Mutating an antibody Fv against a bacterial glutaminyl-tRNA synthetase

Target, bacterial glutaminyl-tRNA synthetase (possibly a single domain): MKKLLFIFLFAIIASCSNSAEKTFITKASCGQCQFGIDSQKGCDLALKIDDKAYFVDGAKIDDFGDAHDKNIGLCNVIRKVSVTGKIENNRFKASAIKIVE

Starting Fv, heavy (H:) and light (L:) chains, each numbered sequentially: VH: EVQLQESGPSLVKPSQTLSLTCSVTGDSVILYEDSWIRKFPGNKLEYMGYITFLGSTYYHPSLKSRISITRDTSKNQYYLQLNSVTTEDTATYYCARDLGDYWGQGTSVTVSS VL: DIVLTQSPATLSVTPGDSVSLSCRASQSVYRNLHWYQQKSHESPRLLIKYSSTLASGIPSRFSGSGSGTDFTLSINSVETEDFGMYFCQQGLSTLYTFGGGTKLEIK

Backbone model:
Amino acid sequence: MKKLLFIFLFAIIASCSNSAEKTFITKASCGQCQFGIDSQKGCDLALKIDDKAYFVDGAKIDDFGDAHDKNIGLCNVIRKVSVTGKIENNRFKASAIKIVE
Amino acid sequence: EVQLQESGPSLVKPSQTLSLTCSVTGDSVILYEDSWIRKFPGNKLEYMGYITFLGSTYYHPSLKSRISITRDTSKNQYYLQLNSVTTEDTATYYCARDLGDYWGQGTSVTVSS
Amino acid sequence: DIVLTQSPATLSVTPGDSVSLSCRASQSVYRNLHWYQQKSHESPRLLIKYSSTLASGIPSRFSGSGSGTDFTLSINSVETEDFGMYFCQQGLSTLYTFGGGTKLEIK
């Protein structure tokens, strides 16, 4: 009884985080600076998906050039990206991300 | 090259439904956010709403009860429906892509008895 | 509900002048502020996206600056083809809004 309940609870938690990955186009920028996310300090890569913003795991803001460049840096501008991944635990788990435009 | 072209009636009677089509050549409608924007007499612009590449729709609150934006990915088209029109809906209607990287030429719609 | 206030409503200049157009947001839009030009009998044209990024094909005499609530479009040495309406637009919320516009006209 106790073992079956633990396994069932563990499976429910895993099921909440276990969705198929999708490839789509969206907006990327500094979550704190451009999307107003206040759950962590800094200048961290985030995606805006259907008017919700998610910090990204699997890529860093500096992976896309000089982040503080005034014209292309993701601390200063919002750029369109092609992403592959899924949302888990209120974060975007990216397996691929590429600048578009 | 991406091109957008509006089509539909130029005259609609009050209380009827305005239906417009945006035909897109070039990239697929699922790769972009696609919008309807109108310009009233007097040079005021209103962002009516948009459809995301995921298919979610967002509408101006003043229009939310009467507006519908849909798309047909197989025809590379998206559509505006505006129900229960009045003379206040007389405007030039534009389809636009993303931030307005591309705009249609616009279509003039008059709502008149 | 984000209101964009553009000033001045009309700006009369001589070609060759340098000008600045203002857009003020009722709350922070961060850098989600875009500028458009519309000449008579034409569709709007994107000039500046995300406060300061020049759109493709736009001459370098156009520039943008600002973040948060206060934004500026600058035209260095106005040319005759620049006269027309200029609009700002915020893209932060689910309700995108335009400013009321600035008319740039020949003095």
């Amino acid at each position: 009884m106790k073992k079956l309940l633990f396994i069932f609870l563990f499976a429910i938690i895993a099921s909440c985080s276990n969705s198929a990955e999708k490839t789509f186009i969206t907006k990327a920028s500094c979550g704190q600076c451009q999307f107003g996310i206040d759950s962590q300090k800094g200048c961290d890569l985030a995606l805006k998906i259907d008017d919700k913003a998610y910090f990204v795991d699997g890529a860093k803001i500096d992976d896309f050039g000089d982040a503080h460049d005034k014209n292309i840096g993701l601390c200063n501008v919002i750029r369109k990206v092609s992403v592959t991944g899924k949302i888990e635990n209120n974060r975007f788990k990216a397996s691929a991300i590429k600048i578009v435009e | 090259e991406v091109q957008l072209q509006e089509s539909g009636p130029s005259l609609v009677k009050p209380s009827q439904t305005l239906s417009l089509t945006c035909s897109v050549t070039g990239d697929s409608v699922i790769l972009y956010e696609d919008s309807w924007i109108r310009k009233f007499p007097g040079n005021k612009l209103e962002y009516m709403g948009y459809i995301t590449f995921l298919g979610s729709t967002y509408y101006h609150p003043s229009l939310k009860s009467r507006i519908s934006i849909t798309r047909d990915t197989s025809k590379n088209q998206y559509y505006l429906q505006l129900n229960s029109v009045t003379t206040e809906d007389t405007a030039t209607y534009y389809c636009a892509r993303d931030l307005g990287d591309y705009w249609g030429q616009g279509t003039s719609v008059t709502v008149s008895s | 509900d984000i209101v964009l206030t553009q000033s001045p409503a009309t700006l009369s200049v001589t070609p060759g002048d340098s000008v600045s157009l203002s857009c003020r947001a009722s709350q922070s839009v961060y850098r989600n502020l875009h500028w458009y030009q519309q000449k008579s009998h034409e569709s709007p044209r994107l000039l500046i996206k995300y406060s300061s990024t020049l759109a493709s094909g736009i001459p370098s005499r156009f520039s943008g600056s600002g973040s948060g609530t206060d934004f500026t479009l600058s035209i260095n040495s106005v040319e005759t083809e620049d006269f027309g309406m200029y609009f700002c637009q915020q893209g932060l919320s689910t309700l995108y809004t335009f400013g009321g516009g600035t008319k740039l006209e020949i003095k």

All structures and binding outcomes here are computed predictions rather than measurements.

Round 1 makes H:Asp98Glu in CDR-H3, where the aspartate forms a salt bridge with target Lys80 (target residues carry no prefix). The variant is predicted to perform worse than the starting design, which remains the baseline. No reliable pose emerges. The charge is unchanged, so the extra length may be the difficulty.

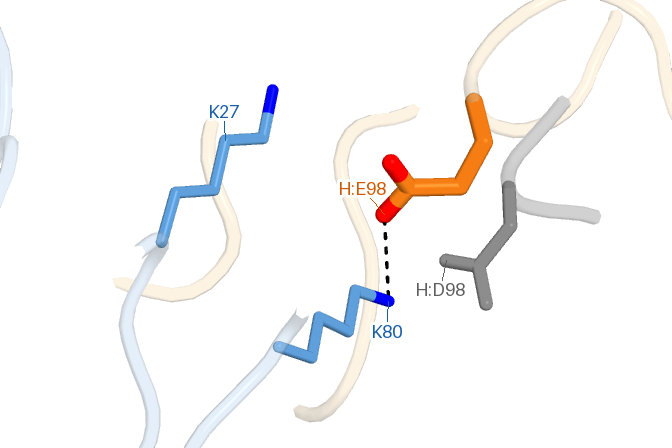
H:Asp98Glu with target Lys27 and Lys80, showing the old side chain in gray, the new one in orange and target residues in blue. Dashes in these pictures mark polar contacts in a single prediction; the description keeps to bonds found in a majority of the models.

Round 2 tests H:Phe53Pro in CDR-H2, replacing a ring that rests on Ile25 and Thr26. Predicted affinity increases, and the variant becomes the baseline. The pose shifts: proline lies against Phe24, H:Tyr32 meets Ile25, H:Leu54 reaches Lys22, and H:Leu31 forms a backbone-to-backbone hydrogen bond with Ile25. The compact residue probably lets the loops settle against this target strand, outweighing the lost salt bridge between H:Glu33 and Lys27.

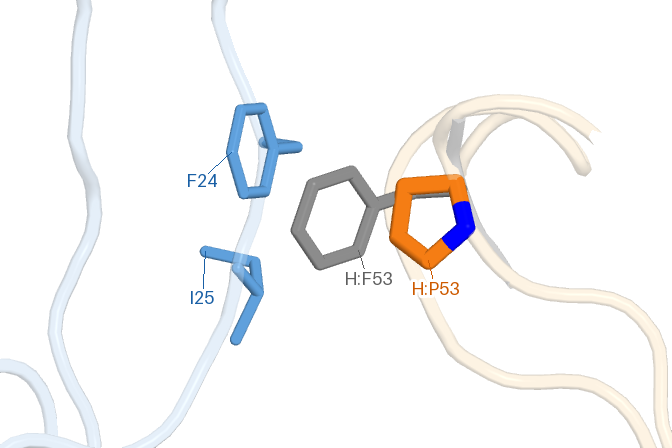
H:Phe53Pro with target Phe24 and Ile25, the old binder overlaid on the new pose.

Round 3 combines H:Leu99Phe/L:Ser93Thr. The CDR-H3 leucine has no consistent contact, and the CDR-L3 serine only grazes Asp51. The predicted effect is stronger binding, so both are kept. Phenylalanine packs against Thr26, while threonine remains peripheral. H:Tyr50 and L:Thr94 also gain hydrogen bonds to Asp51. Either the packing or these bonds could help, and neither mutation can be credited alone.

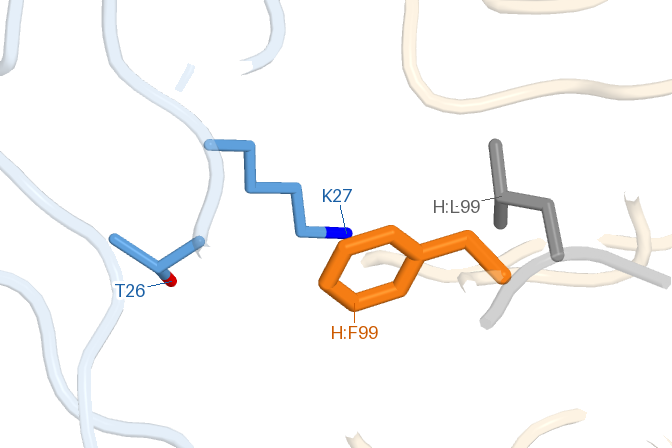
H:Leu99Phe with target Thr26 and Lys27.

Round 4 introduces L:Arg31Lys/L:Gly91Asp. The CDR-L1 arginine packs against Gln34 and hydrogen-bonds to it and to the Asn76 backbone, while the CDR-L3 glycine bonds to Lys27 through its backbone. The variant is predicted to outperform the baseline and replaces it. Lysine preserves the arginine's contacts, and aspartate forms a salt bridge with Lys27. Giving that positive charge a partner is a plausible source of the gain, although the recent bonds to Asp51 disappear.

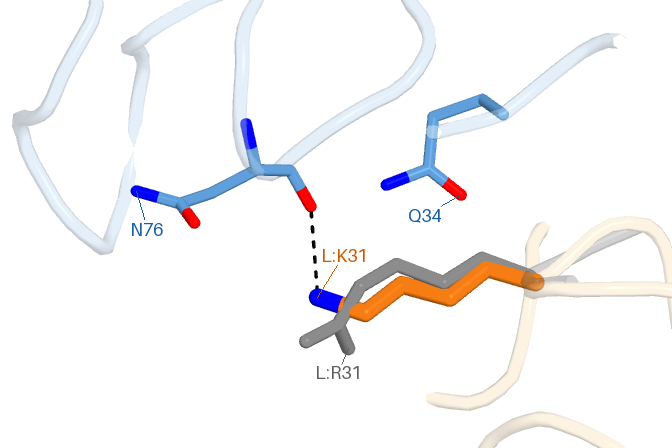
L:Arg31Lys with target Gln34 and Asn76.

Round 5 makes H:Gly100Tyr at a CDR-H3 position without a stable target contact. Modelled affinity decreases, and the baseline stands. Tyrosine lies against Lys80, but H:Asp98 loses its packing there and H:Asp101 loses its salt bridge to the same lysine. The ring appears to displace interactions worth more than the one it adds.

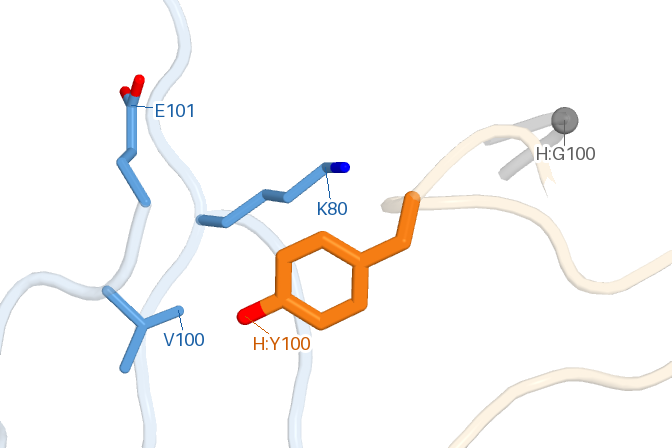
H:Gly100Tyr with target Lys80, Val100 and Glu101, the old binder overlaid on the new pose.

Round 6 tests H:Leu31Lys/H:Thr52Ser/H:Leu54Phe. H:Leu31, in CDR-H1, touches Phe24 and bonds to the Ile25 backbone. H:Thr52 hydrogen-bonds to Asp50, and H:Leu54 contacts Lys22, Phe24 and Asp50. The expected effect is weaker binding, so none is kept. Serine retains its bond and phenylalanine reaches Ile49, but lysine trades Phe24 for Ile25, and H:Tyr58 loses a bond to the Asp50 backbone. Those losses may matter, though the cause is not isolated.

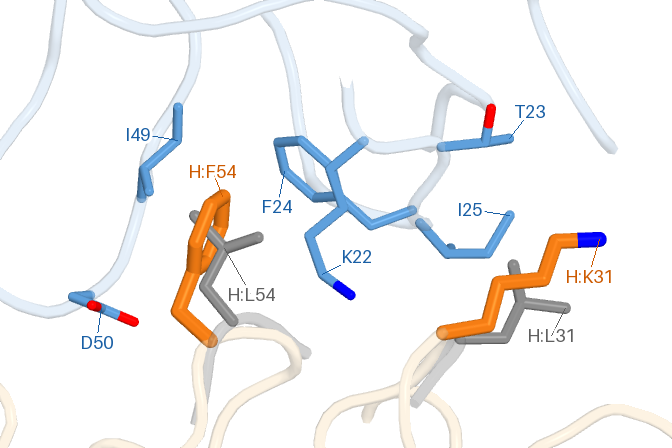
H:Leu54Phe and H:Leu31Lys with target Lys22 through Ile25, Ile49 and Asp50.

Round 7 pairs H:Ser56Arg/L:Asn32Trp. The CDR-H2 serine hydrogen-bonds to Asp50, and the CDR-L1 asparagine to the Gln34 backbone. Predicted performance is on par with the baseline, which is retained. Tryptophan keeps the Gln34 bond and spreads across Lys27, Phe35, Lys48 and Ile78. However, arginine merely packs against Asp50, and L:Lys31 and L:Leu92 lose backbone hydrogen bonds. Added packing and lost bonds may roughly cancel.

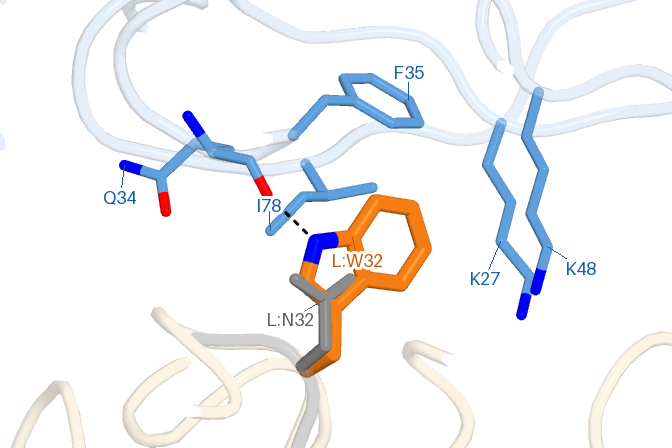
L:Asn32Trp with target Lys27, Gln34, Phe35, Lys48 and Ile78.

Round 8 makes H:Leu31Asp/H:Pro53Phe/H:Leu54Thr, changing residues that all touch Phe24. Predicted affinity falls sharply, and the variant is discarded. Aspartate forms a salt bridge with Lys22 but loses the Ile25 backbone bond, phenylalanine contacts Phe24 and Ile49, and threonine withdraws to Asp50, forming a hydrogen bond. The new polar interactions seem a poor exchange for the leucines' hold on the strand.

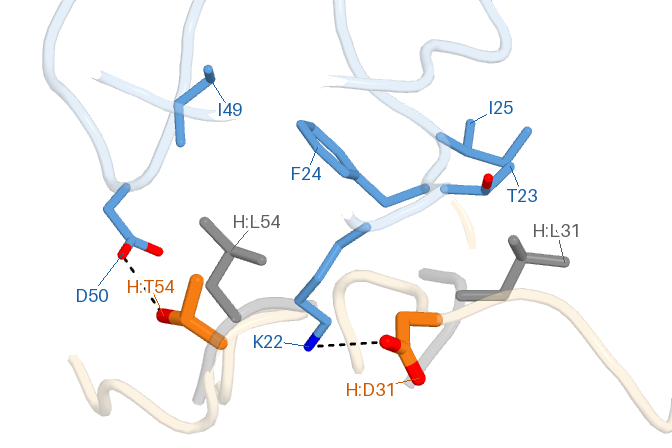
H:Leu54Thr and H:Leu31Asp with target Lys22 through Ile25, Ile49 and Asp50.

Round 9 introduces L:Tyr30Pro/L:Leu92Pro. The CDR-L1 tyrosine covers Gln34 and Gly36, while the CDR-L3 leucine touches Phe35 and bonds to Lys48 through its backbone. The predicted effect is much weaker binding, so the baseline holds. Both prolines only brush the target, and some heavy-chain packing is lost too. Proline has little reach, restricts the backbone and lacks an amide hydrogen, any of which could hurt here.

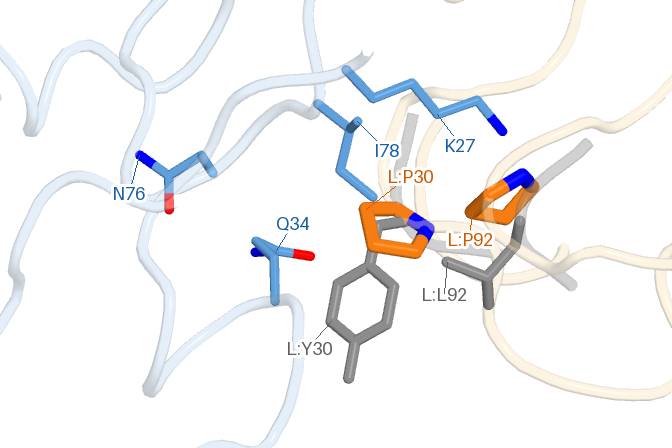
L:Tyr30Pro and L:Leu92Pro with target Lys27, Gln34, Asn76 and Ile78, the old binder overlaid on the new pose.

Round 10 tests H:Leu54Tyr/H:Asp98Tyr/H:Phe99Leu. H:Leu54 contacts Lys22, Phe24 and Asp50, H:Asp98 pairs with Lys80, and H:Phe99 rests on Thr26. The variant is predicted to perform better and becomes the baseline. H:Tyr54 packs against Lys22, Phe24 and Ile49, while H:Tyr98 takes over Thr26 and H:Leu99 barely reaches Lys80. Together, the changes apparently compensate for the lost salt bridge and for the approach of positively charged H:Arg97 to Lys80.

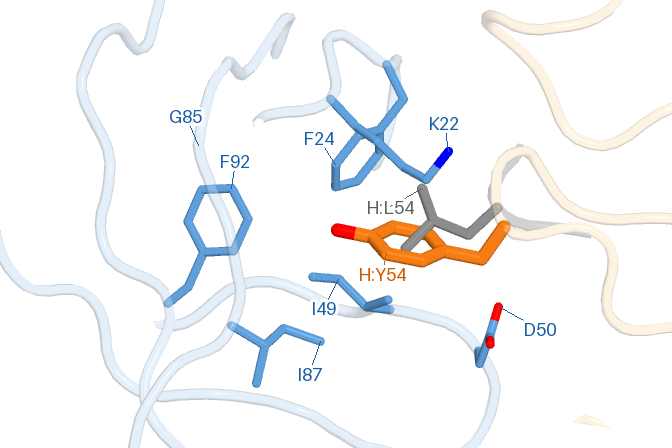
H:Leu54Tyr with target Lys22, Phe24, Ile49, Asp50, Gly85, Ile87 and Phe92.

Round 11 makes H:Tyr98Glu, replacing the ring on Thr26. Modelled affinity decreases greatly, and tyrosine stays. As in round 1, glutamate yields no dependable pose. This single mutation shows that the model prefers tyrosine here, and suggests that a nearby lysine is not enough to make an acidic residue fit.

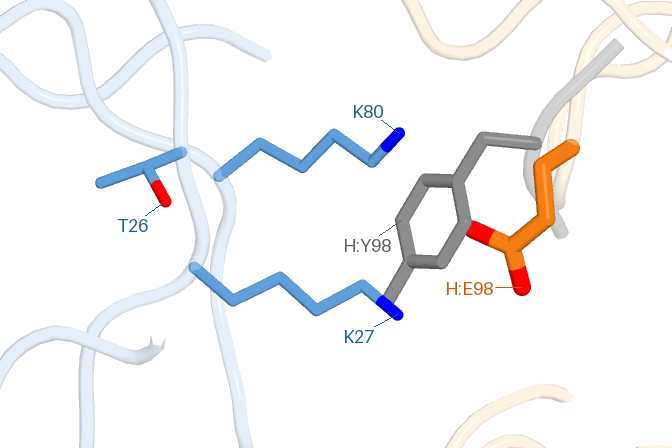
H:Tyr98Glu with target Thr26, Lys27 and Lys80.

Round 12 combines H:Tyr54Ala/H:Tyr98Leu. The first tyrosine covers Lys22, Phe24 and Ile49, and the second touches Thr26. The expected effect is far weaker binding, and neither mutation is kept. The model cannot place the binder with confidence. Smaller aliphatic side chains may fail to replace the rings' broad surfaces, but their separate costs are unknown.

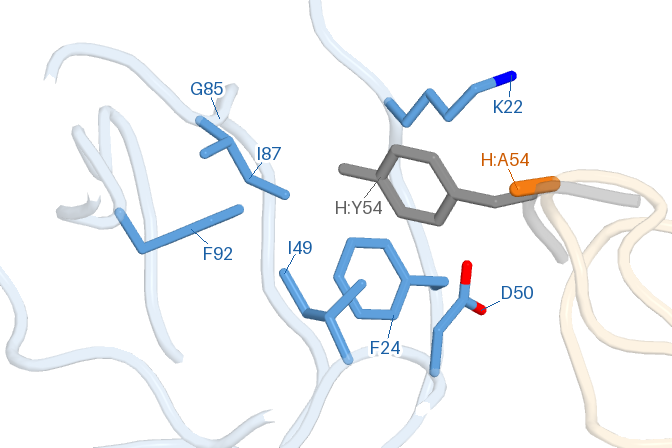
H:Tyr54Ala with target Lys22, Phe24, Ile49, Asp50, Gly85, Ile87 and Phe92, the variant overlaid on the earlier pose.

Round 13 tests H:Tyr54Leu/H:Leu99Phe/L:Ser52Thr. Besides the tyrosine on Lys22, Phe24 and Ile49, this changes a leucine that grazes Lys80 and a CDR-L2 serine with no lasting contact. The variant is predicted to perform far worse and is set aside. H:Leu54 misses Ile49, H:Leu31 leaves Thr23, and H:Tyr58 loses Asp50 and Asp51. Threonine stays clear of the target, while H:Phe99 packs broadly against Ile25 through Lys27 and Lys80. Phenylalanine accompanied a gain in round 3, so its value may depend on its neighbors.

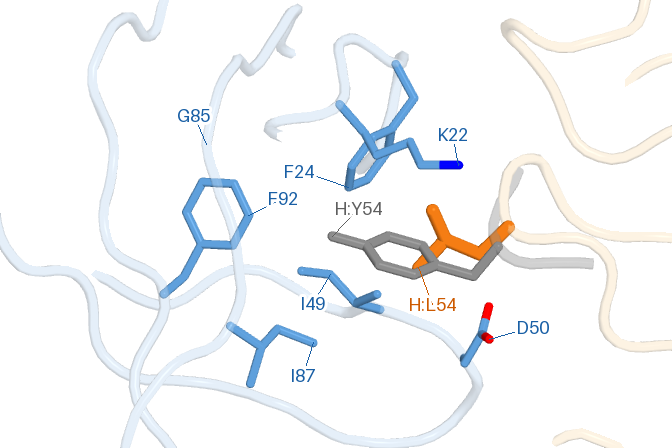
H:Tyr54Leu with target Lys22, Phe24, Ile49, Asp50, Gly85, Ile87 and Phe92.

Round 14 makes H:Tyr54Leu/L:Leu92Phe/L:Leu95Pro. The tyrosine lies on Lys22, Phe24 and Ile49, L:Leu92 has a backbone bond to Lys48, and L:Leu95 has no regular contact. Predicted affinity decreases, leaving the baseline unchanged. H:Leu54 keeps the tyrosine's partners this time, L:Phe92 adds Phe35, and proline stays off the target. H:Leu31 again leaves Thr23, and L:Lys49 loses its bond to the Glu101 backbone. The recurring decline with H:Tyr54Leu points toward a preference for tyrosine, without isolating it.

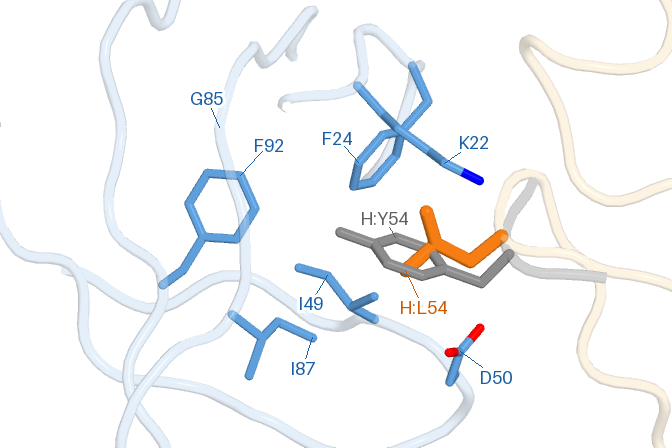
H:Tyr54Leu with target Lys22, Phe24, Ile49, Asp50, Gly85, Ile87 and Phe92.

Round 15 introduces H:Tyr98Glu/H:Leu99Phe/L:Leu92Phe, at residues that respectively touch Thr26, graze Lys80 and bond to Lys48. The predicted effect is much weaker binding, and the baseline stands. No trustworthy pose results. H:Tyr98Glu did the same alone, so this says little about either phenylalanine except that they do not rescue it.

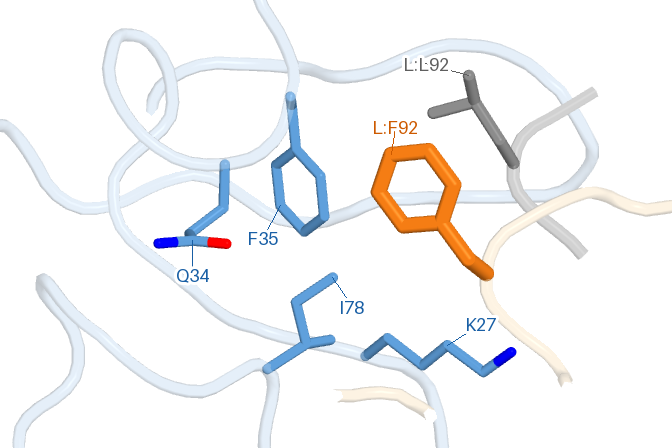
L:Leu92Phe with target Lys27, Gln34, Phe35 and Ile78.

Round 16 tests H:Ile30Glu/H:Thr52Ser/L:Leu92Phe. The CDR-H1 isoleucine makes no persistent contact, the threonine bonds to Asp50, and the leucine backbone bonds to Lys48. The variant is predicted to perform better, and all three enter the baseline. Glutamate stays off the target, serine preserves the Asp50 bond, and phenylalanine keeps the Lys48 bond while packing against Phe35. This aromatic contact is the clearest structural gain, although round 14 shows that it does not guarantee improvement.

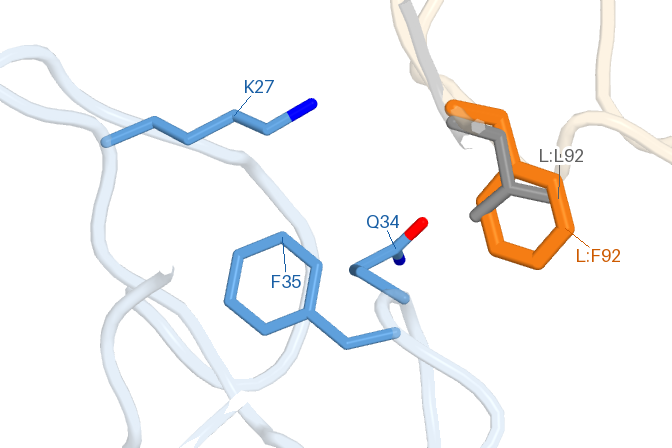
L:Leu92Phe with target Lys27, Gln34 and Phe35.

Round 17 pairs H:Asp101Lys/L:Tyr50Gly. The CDR-H3 aspartate forms a salt bridge with Lys80, and the CDR-L2 tyrosine lies against Lys27, Ile78 and Arg79. Modelled affinity drops steeply, so neither is kept. Both new residues lose touch with the target, and the bond from H:Ser56 to Asp50 also disappears. Reversing a complementary charge and removing a well-packed ring could each be costly, despite extra packing by H:Tyr98 and H:Leu99.

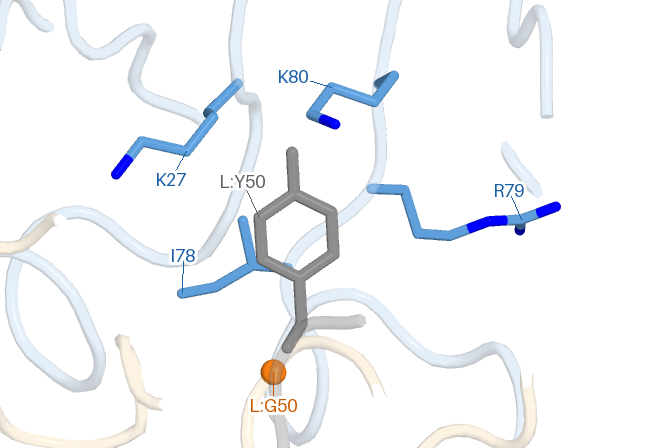
L:Tyr50Gly with target Lys27, Ile78, Arg79 and Lys80.

Round 18 makes H:Leu31Arg/H:Tyr98Gln/H:Asp101Asn. The leucine touches Thr23 and bonds to the Ile25 backbone, the tyrosine now only skims Thr26, Lys27 and Lys80, and the aspartate pairs with Lys80. The expected effect is far weaker binding, and the baseline is retained. With no reliable pose, the cause is uncertain, but adding positive charge while removing negative charge probably suits this lysine-rich surface poorly.

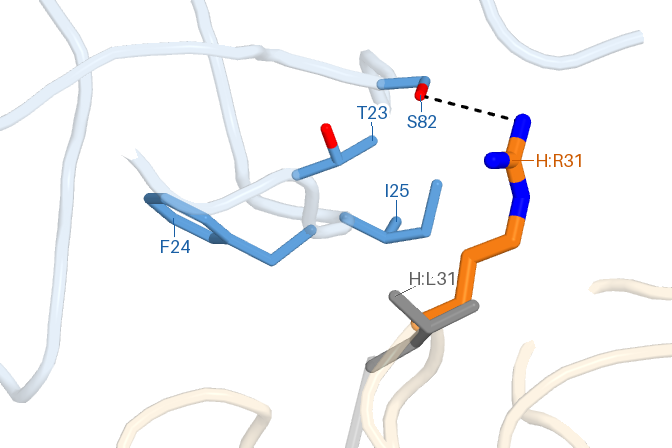
H:Leu31Arg with target Thr23, Phe24, Ile25 and Ser82.

The best design is the round 16 variant, which has a confidently modelled interface and is predicted to bind far better than the starting Fv. It carries H:Ile30Glu/H:Thr52Ser/H:Phe53Pro/H:Leu54Tyr/H:Asp98Tyr and L:Arg31Lys/L:Gly91Asp/L:Leu92Phe/L:Ser93Thr.

Its sequences are: VH: EVQLQESGPSLVKPSQTLSLTCSVTGDSVELYEDSWIRKFPGNKLEYMGYISPYGSTYYHPSLKSRISITRDTSKNQYYLQLNSVTTEDTATYYCARYLGDYWGQGTSVTVSS VL: DIVLTQSPATLSVTPGDSVSLSCRASQSVYKNLHWYQQKSHESPRLLIKYSSTLASGIPSRFSGSGSGTDFTLSINSVETEDFGMYFCQQDFTTLYTFGGGTKLEIK

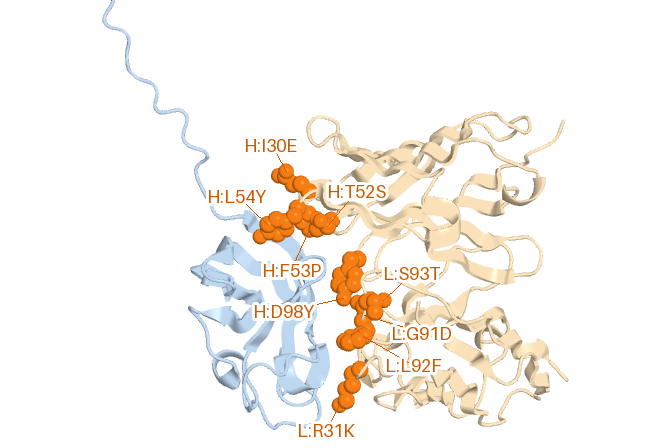
The final complex, with the target in pale blue, the binder in pale orange and side chains that differ from the start as orange spheres.

The predictions favor a heavy chain fitted closely along the target strand from Lys22 to Ile25. This uses compact H:Pro53 against Phe24, H:Tyr54 extending to Ile49, and H:Leu31 and H:Tyr32 alongside the strand. Small hydroxyl side chains at H:52 and H:56 supply hydrogen bonds to Asp50. Tyrosine is favored at H:98, although its light contacts in the best design do not fully explain why.

The favored designs also give the target's lysines acidic partners, L:Asp91 for Lys27 and H:Asp101 for Lys80. Light-chain rings cover the remaining surface, with L:Tyr30 on Cys33, Gln34 and Gly36, L:Phe92 on Phe35, and L:Tyr50 on Lys27, Ile78 and Arg79. L:Lys31 and L:Asn32 add hydrogen bonds to the target backbone at Asn76 and Gln34, respectively.

Single mutations argue against glutamate at H:98 and tyrosine at H:100, and against keeping the original phenylalanine at H:53. Combined mutations argue more tentatively against charged residues at H:31, smaller ones at H:54, prolines at L:30 and L:92, and removal of H:Asp101 or L:Tyr50. Overall, the predictions favor added packing mainly where it leaves the surrounding hydrogen bonds and charge pairs largely intact.